Client: How can a small helical binder cover greasy side chains on a target while accommodating the polar and charged groups beside them? My target is a nucleoside triphosphate pyrophosphatase from Candidatus Gottesmanbacteria.

Its sequence is: MIKVILASASLGRKKMLSYLNVPFNIISSTVEEEKIIGKDPLDTLTLRARLKAENVSDRLARAALTKGSVTSYLILSADSGAILDRQLIGKPKDRSDAVKILTQLSGCTHLFATAVYIIKIDINKSISKEVIQEGFAESLVTFRKLSRQDISSYLSLTDYTRYAGSYALVSAQDFITNIKGSTSNVIGLPLEIIIPIFKKYNFFKPKSTKSQ

My starting minibinder is: MPRSFREFVLQEASSSEKFLKDPENRRRYEEIERLLDRIEDVVARPRTPETRAELAEARREAERFIDEVARERPVLAALLRLYLELLAFVFGG

This is the structural model for those sequences.
């Protein structure tokens, strides 16, 4: 049996994955994500997702060898960000940073991207590791022009430091005039990438019809 | 906090008490509820050629409705599409 591991502490990603009704456990990485910078915004997201998945997979492999267990893991990680003017906009540091970020997004269309990295490890006396997925999803999100009061009111009601770009899709629906592309991507876990892989491993067993 | 994704979608559909005071907004909210009820009812039944056909028909009607919603409420439309995809996925695999 392959055990699914979500290598993320994100409540949004946990919730998105739970909708698939596939059992999983959460193991957070210890990677200092902010210090990881790639060649460009998408490369940065991909590199962060990869290193988080590798961190968790290495820890799981060591633990499984110590126990002498025969087991398999599918380790799924993600990293998200808003991209505007070729700059990656992550989570705000504080309220002042969140105001600056939302002011930048005001009246603009920005790209929201989530990189996904999936590693399969098989432990049977030794470790076999395979990269199953390295990819990303992109969505275009358009904000109406925002007043200073719009931003102030939103930040007072939102746990903004948790969200790339200082916003969550649902709480910011008054700001958003258009979305082109994946909604699950903007939430932080693109199901269009995850579902095909879970189908490949037969994680979605249909309920059998039972006669009376 | 909503207890299910259905509740999450419906909370977003209601927007606010002021929003639902407009009869057209209330009519649309009630249409969303009926849409979700219909699809959930089909998905809860055994997989047969009949329930597959019913699901396909319900999904076509839902997509037309969702396209109308998207003109004024794009976030709600996106959430409705996502919910329908999850329901169909659970049913069809």
């Amino acid at each position: 049996m392959i055990k699914v591991i979500l290598a993320s502490a994100s409540l949004g990603r946990k919730k998105m994955l739970s909708y698939l009704n596939v059992p999983f456990n959460i193991i957070s990485s210890t990677v200092e994500e902010e210090k990881i910078i790639g060649k460009d915004p998408l490369d940065t997201l991909t590199l962060r997702a990869r290193l988080k998945a590798e961190n968790v997979s290495d820890r799981l492999a060591r633990a499984a060898l110590t126990k002498g267990s025969v087991t398999s893991y599918l380790i799924l990680s993600a990293d998200s960000g808003a991209i505007l003017d070729r700059q990656l906009i992550g989570k705000p540091k504080d309220r002042s940073d969140a105001v600056k970020i939302l002011t930048q997004l005001s009246g603009c269309t920005h790209l929201f991207a989530t990189a996904v990295y999936i590693i399969k490890i098989d432990i049977n006396k030794s470790i076999s590791k395979e990269v199953i997925q390295e990819g990303f999803a992109e969505s275009l999100v358009t904000f109406r022009k925002l007043s200073r009061q719009d931003i102030s009111s939103y930040l007072s009601l939102t746990d903004y430091t948790r969200y790339a770009g200082s916003y969550a899709l649902v709480s910011a629906q008054d700001f958003i005039t258009n979305i082109k592309g994946s909604t699950s991507n903007v939430i932080g876990l693109p199901l269009e990438i995850i579902i095909p892989i879970f189908k490949k491993y037969n994680f979605f067993k249909p309920k059998s019809t039972k006669s009376q | 906090m909503p207890r299910s994704f259905r509740e999450f979608v419906l909370q977003e559909a209601s927007s606010s008490e002021k929003f639902l005071k407009d009869p057209e907004n209330r009519r649309r909210y009630e249409e969303i509820e009926r849409l979700l009820d219909r699809i959930e009812d089909v998905v809860a039944r055994p997989r047969t050629p009949e329930t597959r056909a019913e699901l396909a028909e319900a999904r076509r009607e839902a997509e037309r409705f969702i396209d109308e919603v998207a003109r004024e409420r794009p976030v709600l439309a996106a959430l409705l599409r996502l919910y329908l995809e999850l329901l169909a996925f659970v049913f069809g695999g």

Consultant: Every structure and outcome we discuss is computed, and none is measured. The binder's first helix sets F5 against target Y19, and F8 and E12 against target V170. Its fifth helix runs from P74 and V75, around target I176 and T177, to F89, which meets target I195, K199 and F204.

Client: What does E17K do in the binder's second helix?

Consultant: Computed binding stays about level. Neither side chain keeps hold of the target, which probably explains why reversing the charge matters so little. The starting design remains the current lead.

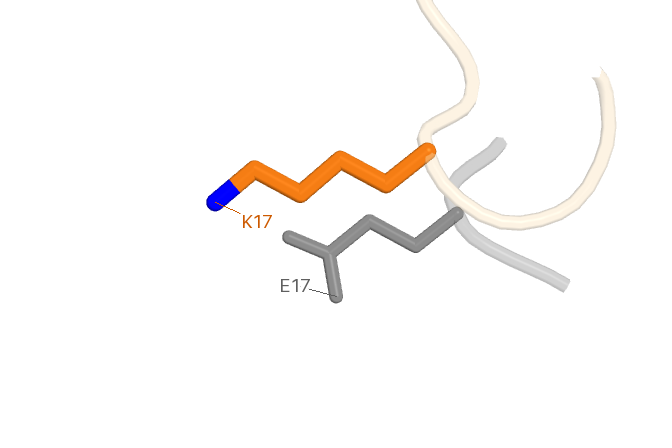
E17K has no target residue close enough to draw; close-ups show old side chains in gray, new ones in orange and target residues in blue. Throughout, dashed lines are the polar contacts of just the one model drawn; only those that persist from model to model count as bonds in the text.

Client: And P74S with L82R, in the fifth helix?

Consultant: That is a predicted loss, so neither stays. P74 normally rests on target T177 and N178, and L82 on target M16 and S184, but the mutant cannot be placed reliably. Burying a charge or losing proline's rigidity could be responsible.

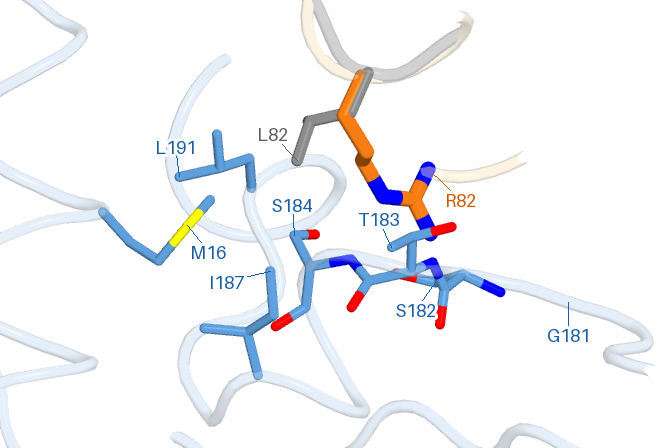
L82R is overlaid on the earlier pose, near target M16, S184 and I187.

Client: What about S4G, in the opening loop?

Consultant: Computed binding goes up, and this becomes the current lead. Serine has no lasting contact, while glycine just grazes target Y19. So faint a contact explains little; glycine's backbone freedom may help the loop settle.

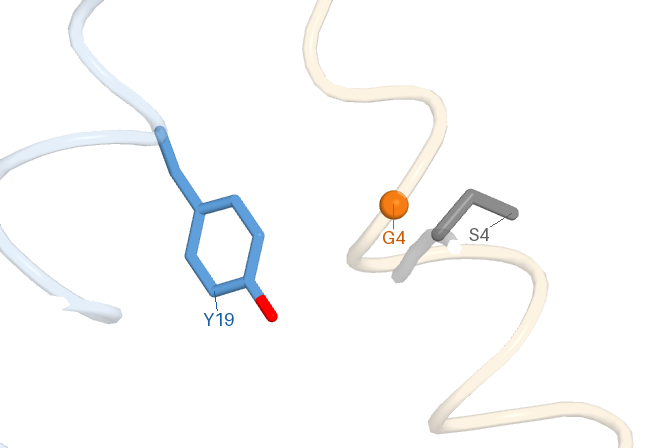
S4G appears beside target Y19.

Client: How does G93Q fare at the binder's tail?

Consultant: The prediction is essentially unchanged, so glycine stays. Its backbone hydrogen bond to target K199 gives way to glutamine packing on that lysine, while binder L82 loses target M16. These changes may roughly cancel.

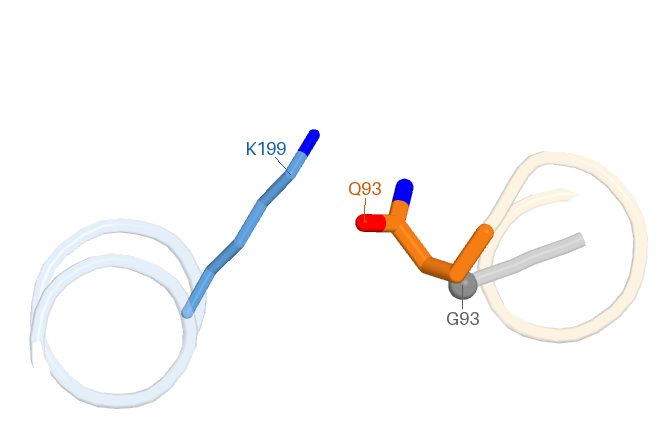
G93Q is shown with target K199.

Client: Suppose we pair F5I with P74D?

Consultant: Computed binding goes down sharply, and both are dropped. In the current lead, F5 meets target Y19 and P74 meets target T177; the mutant has no dependable pose. Losing an aromatic pairing or stripping water from aspartate could hurt, but the effects cannot be separated.

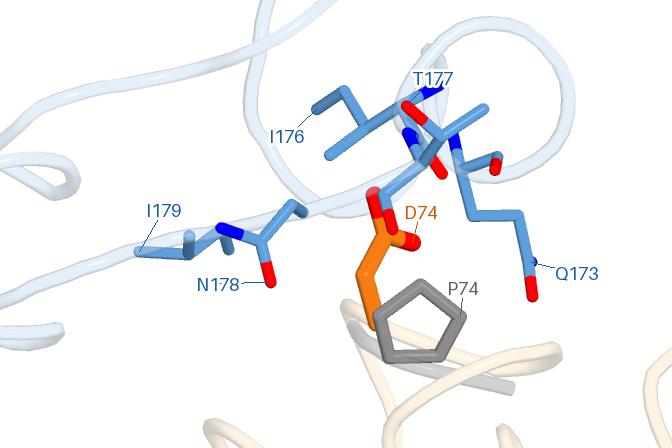
P74D is superimposed on the earlier pose, near target I176, T177 and N178.

Client: What happens with F89N, late in the fifth helix?

Consultant: It brings a large predicted gain and is kept. Phenylalanine's packing on target I195, K199 and F204 is replaced by a backbone hydrogen bond to K199. Binder V90 now reaches target I195, binder P2 meets target Y19, and binder M1 gains a backbone hydrogen bond with target N21. That suggests the binder reseats, which may matter more than asparagine's own side chain.

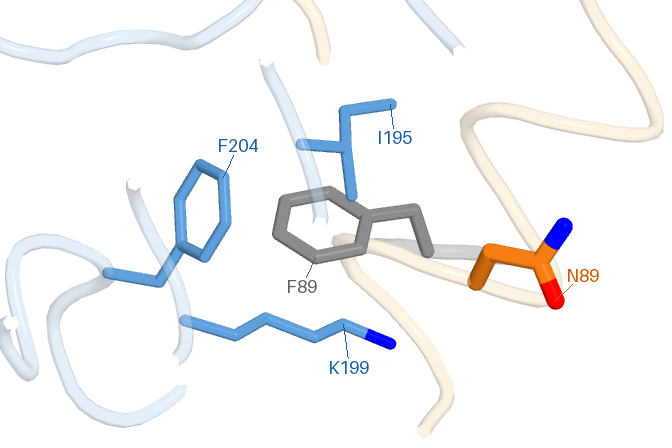
F89N is drawn with target I195, K199 and F204.

Client: And nearby F91L?

Consultant: This swap gives a predicted loss, so phenylalanine stays. Its ring lies against target L20 and N21, whereas leucine holds no consistent contact, perhaps for lack of reach. Binder L86 picks up target L191, but binder V90 loses target I195.

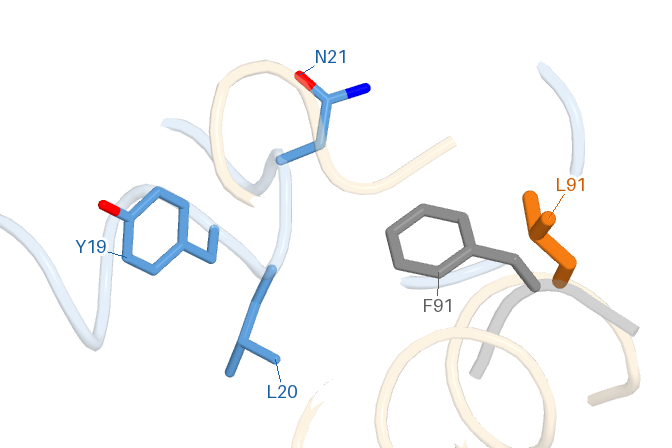
F91L appears with target Y19, L20 and N21.

Client: What of L55F together with N89W?

Consultant: Computed binding goes up, and both join the current lead. Position 55, in the binder's fourth helix, stays out of steady contact. W89 trades the backbone hydrogen bond for packing on target I195 and K199, although binder V90 loses target I195 and F204, and binder F91 loses target L20. Tryptophan's broad ring plausibly suits this greasy patch, but no mutant isolates it.

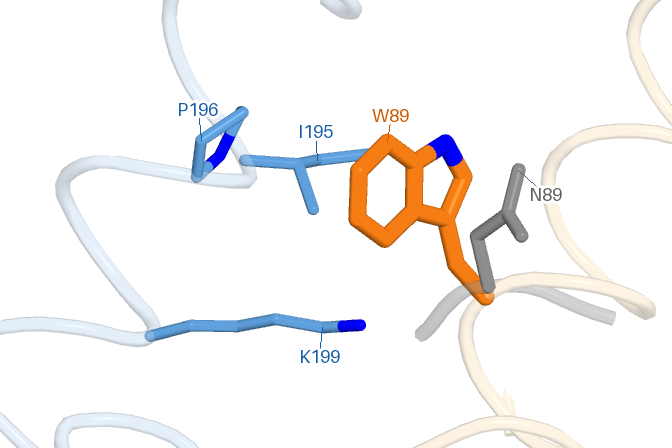
N89W is shown near target I195, P196 and K199.

Client: Back in the opening loop, what does G4Q do?

Consultant: Computed binding goes down, so glycine remains. Both residues only brush target Y19, but binder M1 exchanges its backbone hydrogen bond with target N21 for simple packing. Again, the loop may benefit from glycine's flexibility.

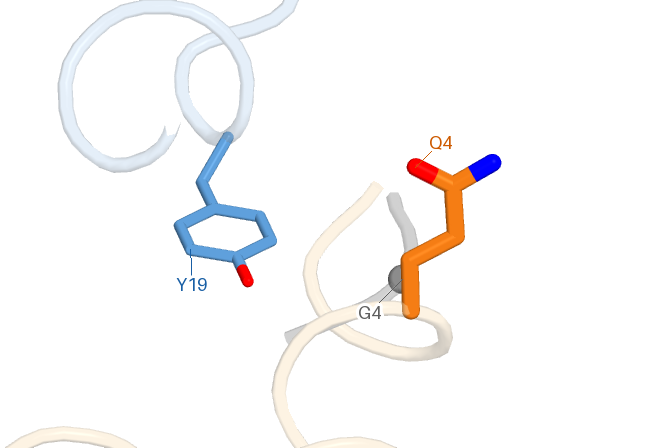
G4Q is drawn beside target Y19.

Client: How about V75I and A78L in the fifth helix?

Consultant: The predicted loss is large, and neither is kept. V75 nestles against target L169, Q173 and I176, while A78 sits on target T183 with a backbone hydrogen bond. The mutant's placement is uncertain. Both swaps add bulk, so crowding is a reasonable guess, though either could be responsible.

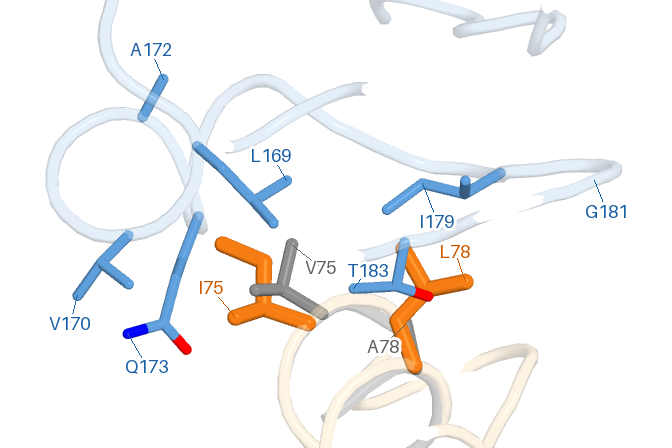
V75I and A78L are overlaid on the earlier pose, near target L169, Q173 and T183.

Client: And E12Q with A44L, in the first and third helices?

Consultant: Together they give a predicted gain and become the current lead. Where E12 leans on target V170, Q12 hydrogen-bonds to target Q173, and binder F91 adds a backbone hydrogen bond with target K207. A44L merely shifts a glancing contact from target Q212 to K210. An amide can both donate and accept hydrogen bonds, which may suit Q173, but the credit belongs to the pair.

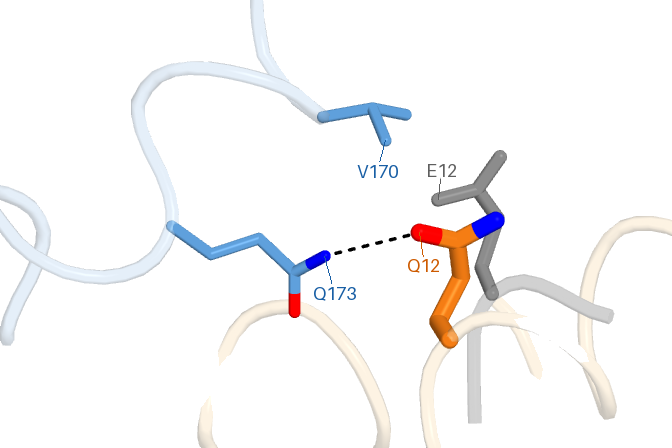
E12Q appears with target V170 and Q173.

Client: What does the loop swap R45L change?

Consultant: Computed binding hardly moves, and arginine stays. It only skims target K207, and leucine makes no persistent contact, so little seems to depend on this charge.

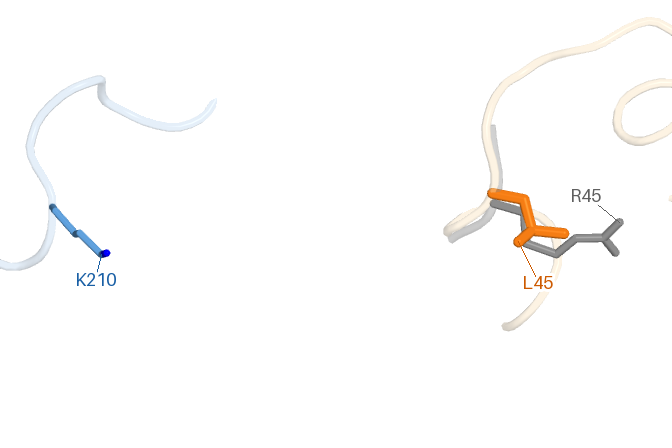
R45L is shown with target K210.

Client: What about G4A plus Q12N?

Consultant: That mutant is a predicted loss and is set aside. A4 sits more fully on target Y19 than glycine does, and N12 still hydrogen-bonds to target Q173, but binder F91 loses its backbone bond with target K207. A stiffer loop or a shorter amide might shift the binder.

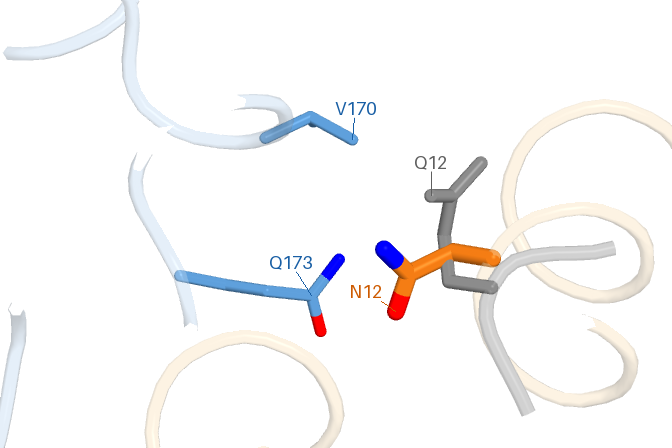
Q12N is drawn beside target V170 and Q173.

Client: And L86Q, along the fifth helix?

Consultant: Computed binding goes down steeply, so leucine remains. It lightly touches target L191 and I195; glutamine presses on L191, while binder W89 loses target L20. The likely cost is a polar amide among hydrocarbon side chains that offer it no hydrogen bonds.

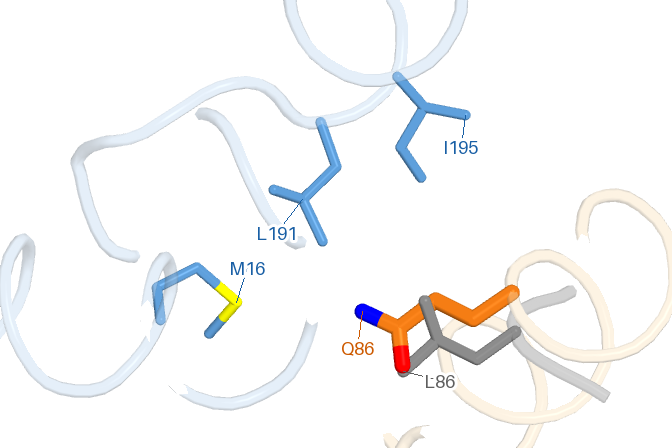
L86Q appears among target M16, L191 and I195.

Client: How do P74I and G93Y fare together?

Consultant: They leave the prediction about even, and neither is adopted. I74 keeps proline's contact with target T177 and adds I176, while Y93 loses glycine's faint touch on target K199. Binder W89 shifts from target L20 and F204 toward L191, E192 and K199, and binder M1 loses its bond with target N21. The new contacts may simply offset the lost ones.

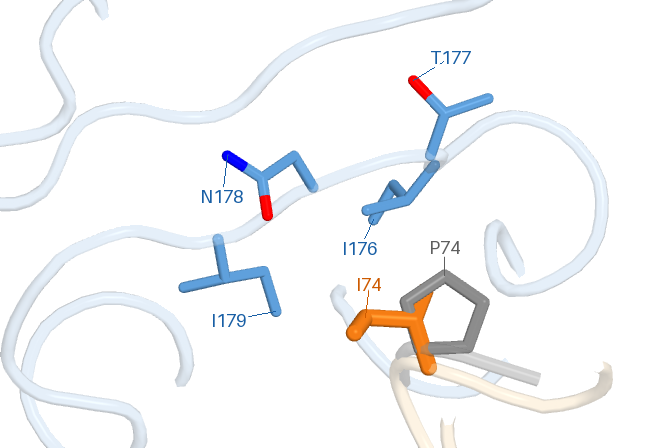
P74I is shown near target I176, T177 and N178.

Client: Which design comes out best overall?

Consultant: The one carrying S4G, E12Q, A44L, L55F and N89W, a large predicted gain over the start, with a confidently modelled interface.

Its sequence is: MPRGFREFVLQQASSSEKFLKDPENRRRYEEIERLLDRIEDVVLRPRTPETRAEFAEARREAERFIDEVARERPVLAALLRLYLELLAWVFGG

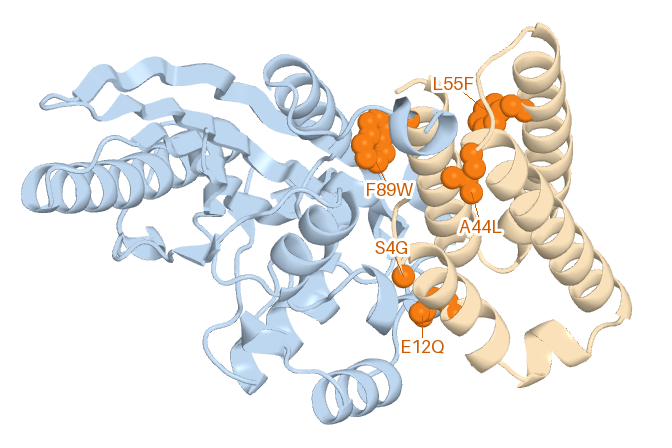
The final complex shows the target in pale blue and the binder in pale orange, with side chains that differ from the start as orange spheres.

Client: So what does this target want from a binder?

Consultant: The predictions favor a mostly nonpolar face on the binder's fifth helix: P74 on target T177, compact V75 and A78 against target L169, I176 and T183, L82 by target S184, and leucine at 86 near target L191. Binder W89 covers target L20, I195 and F204, although asparagine outperforms phenylalanine there, so greasiness alone is no rule. At binder position 91, phenylalanine is preferred to leucine.

Toward the binder's other end, they favor flexible glycine at 4, with aromatic F5 and F8 retained on target Y19 and V170. Polar groups meet target Q173, which hydrogen-bonds with binder Q12 and R73.

They argue against glutamine at binder positions 4 and 86. More tentatively, because these swaps come in pairs, they discourage extra bulk at 75 and 78, polar or charged replacements at 74 and 82, removing the ring at 5, and shortening the amide at 12.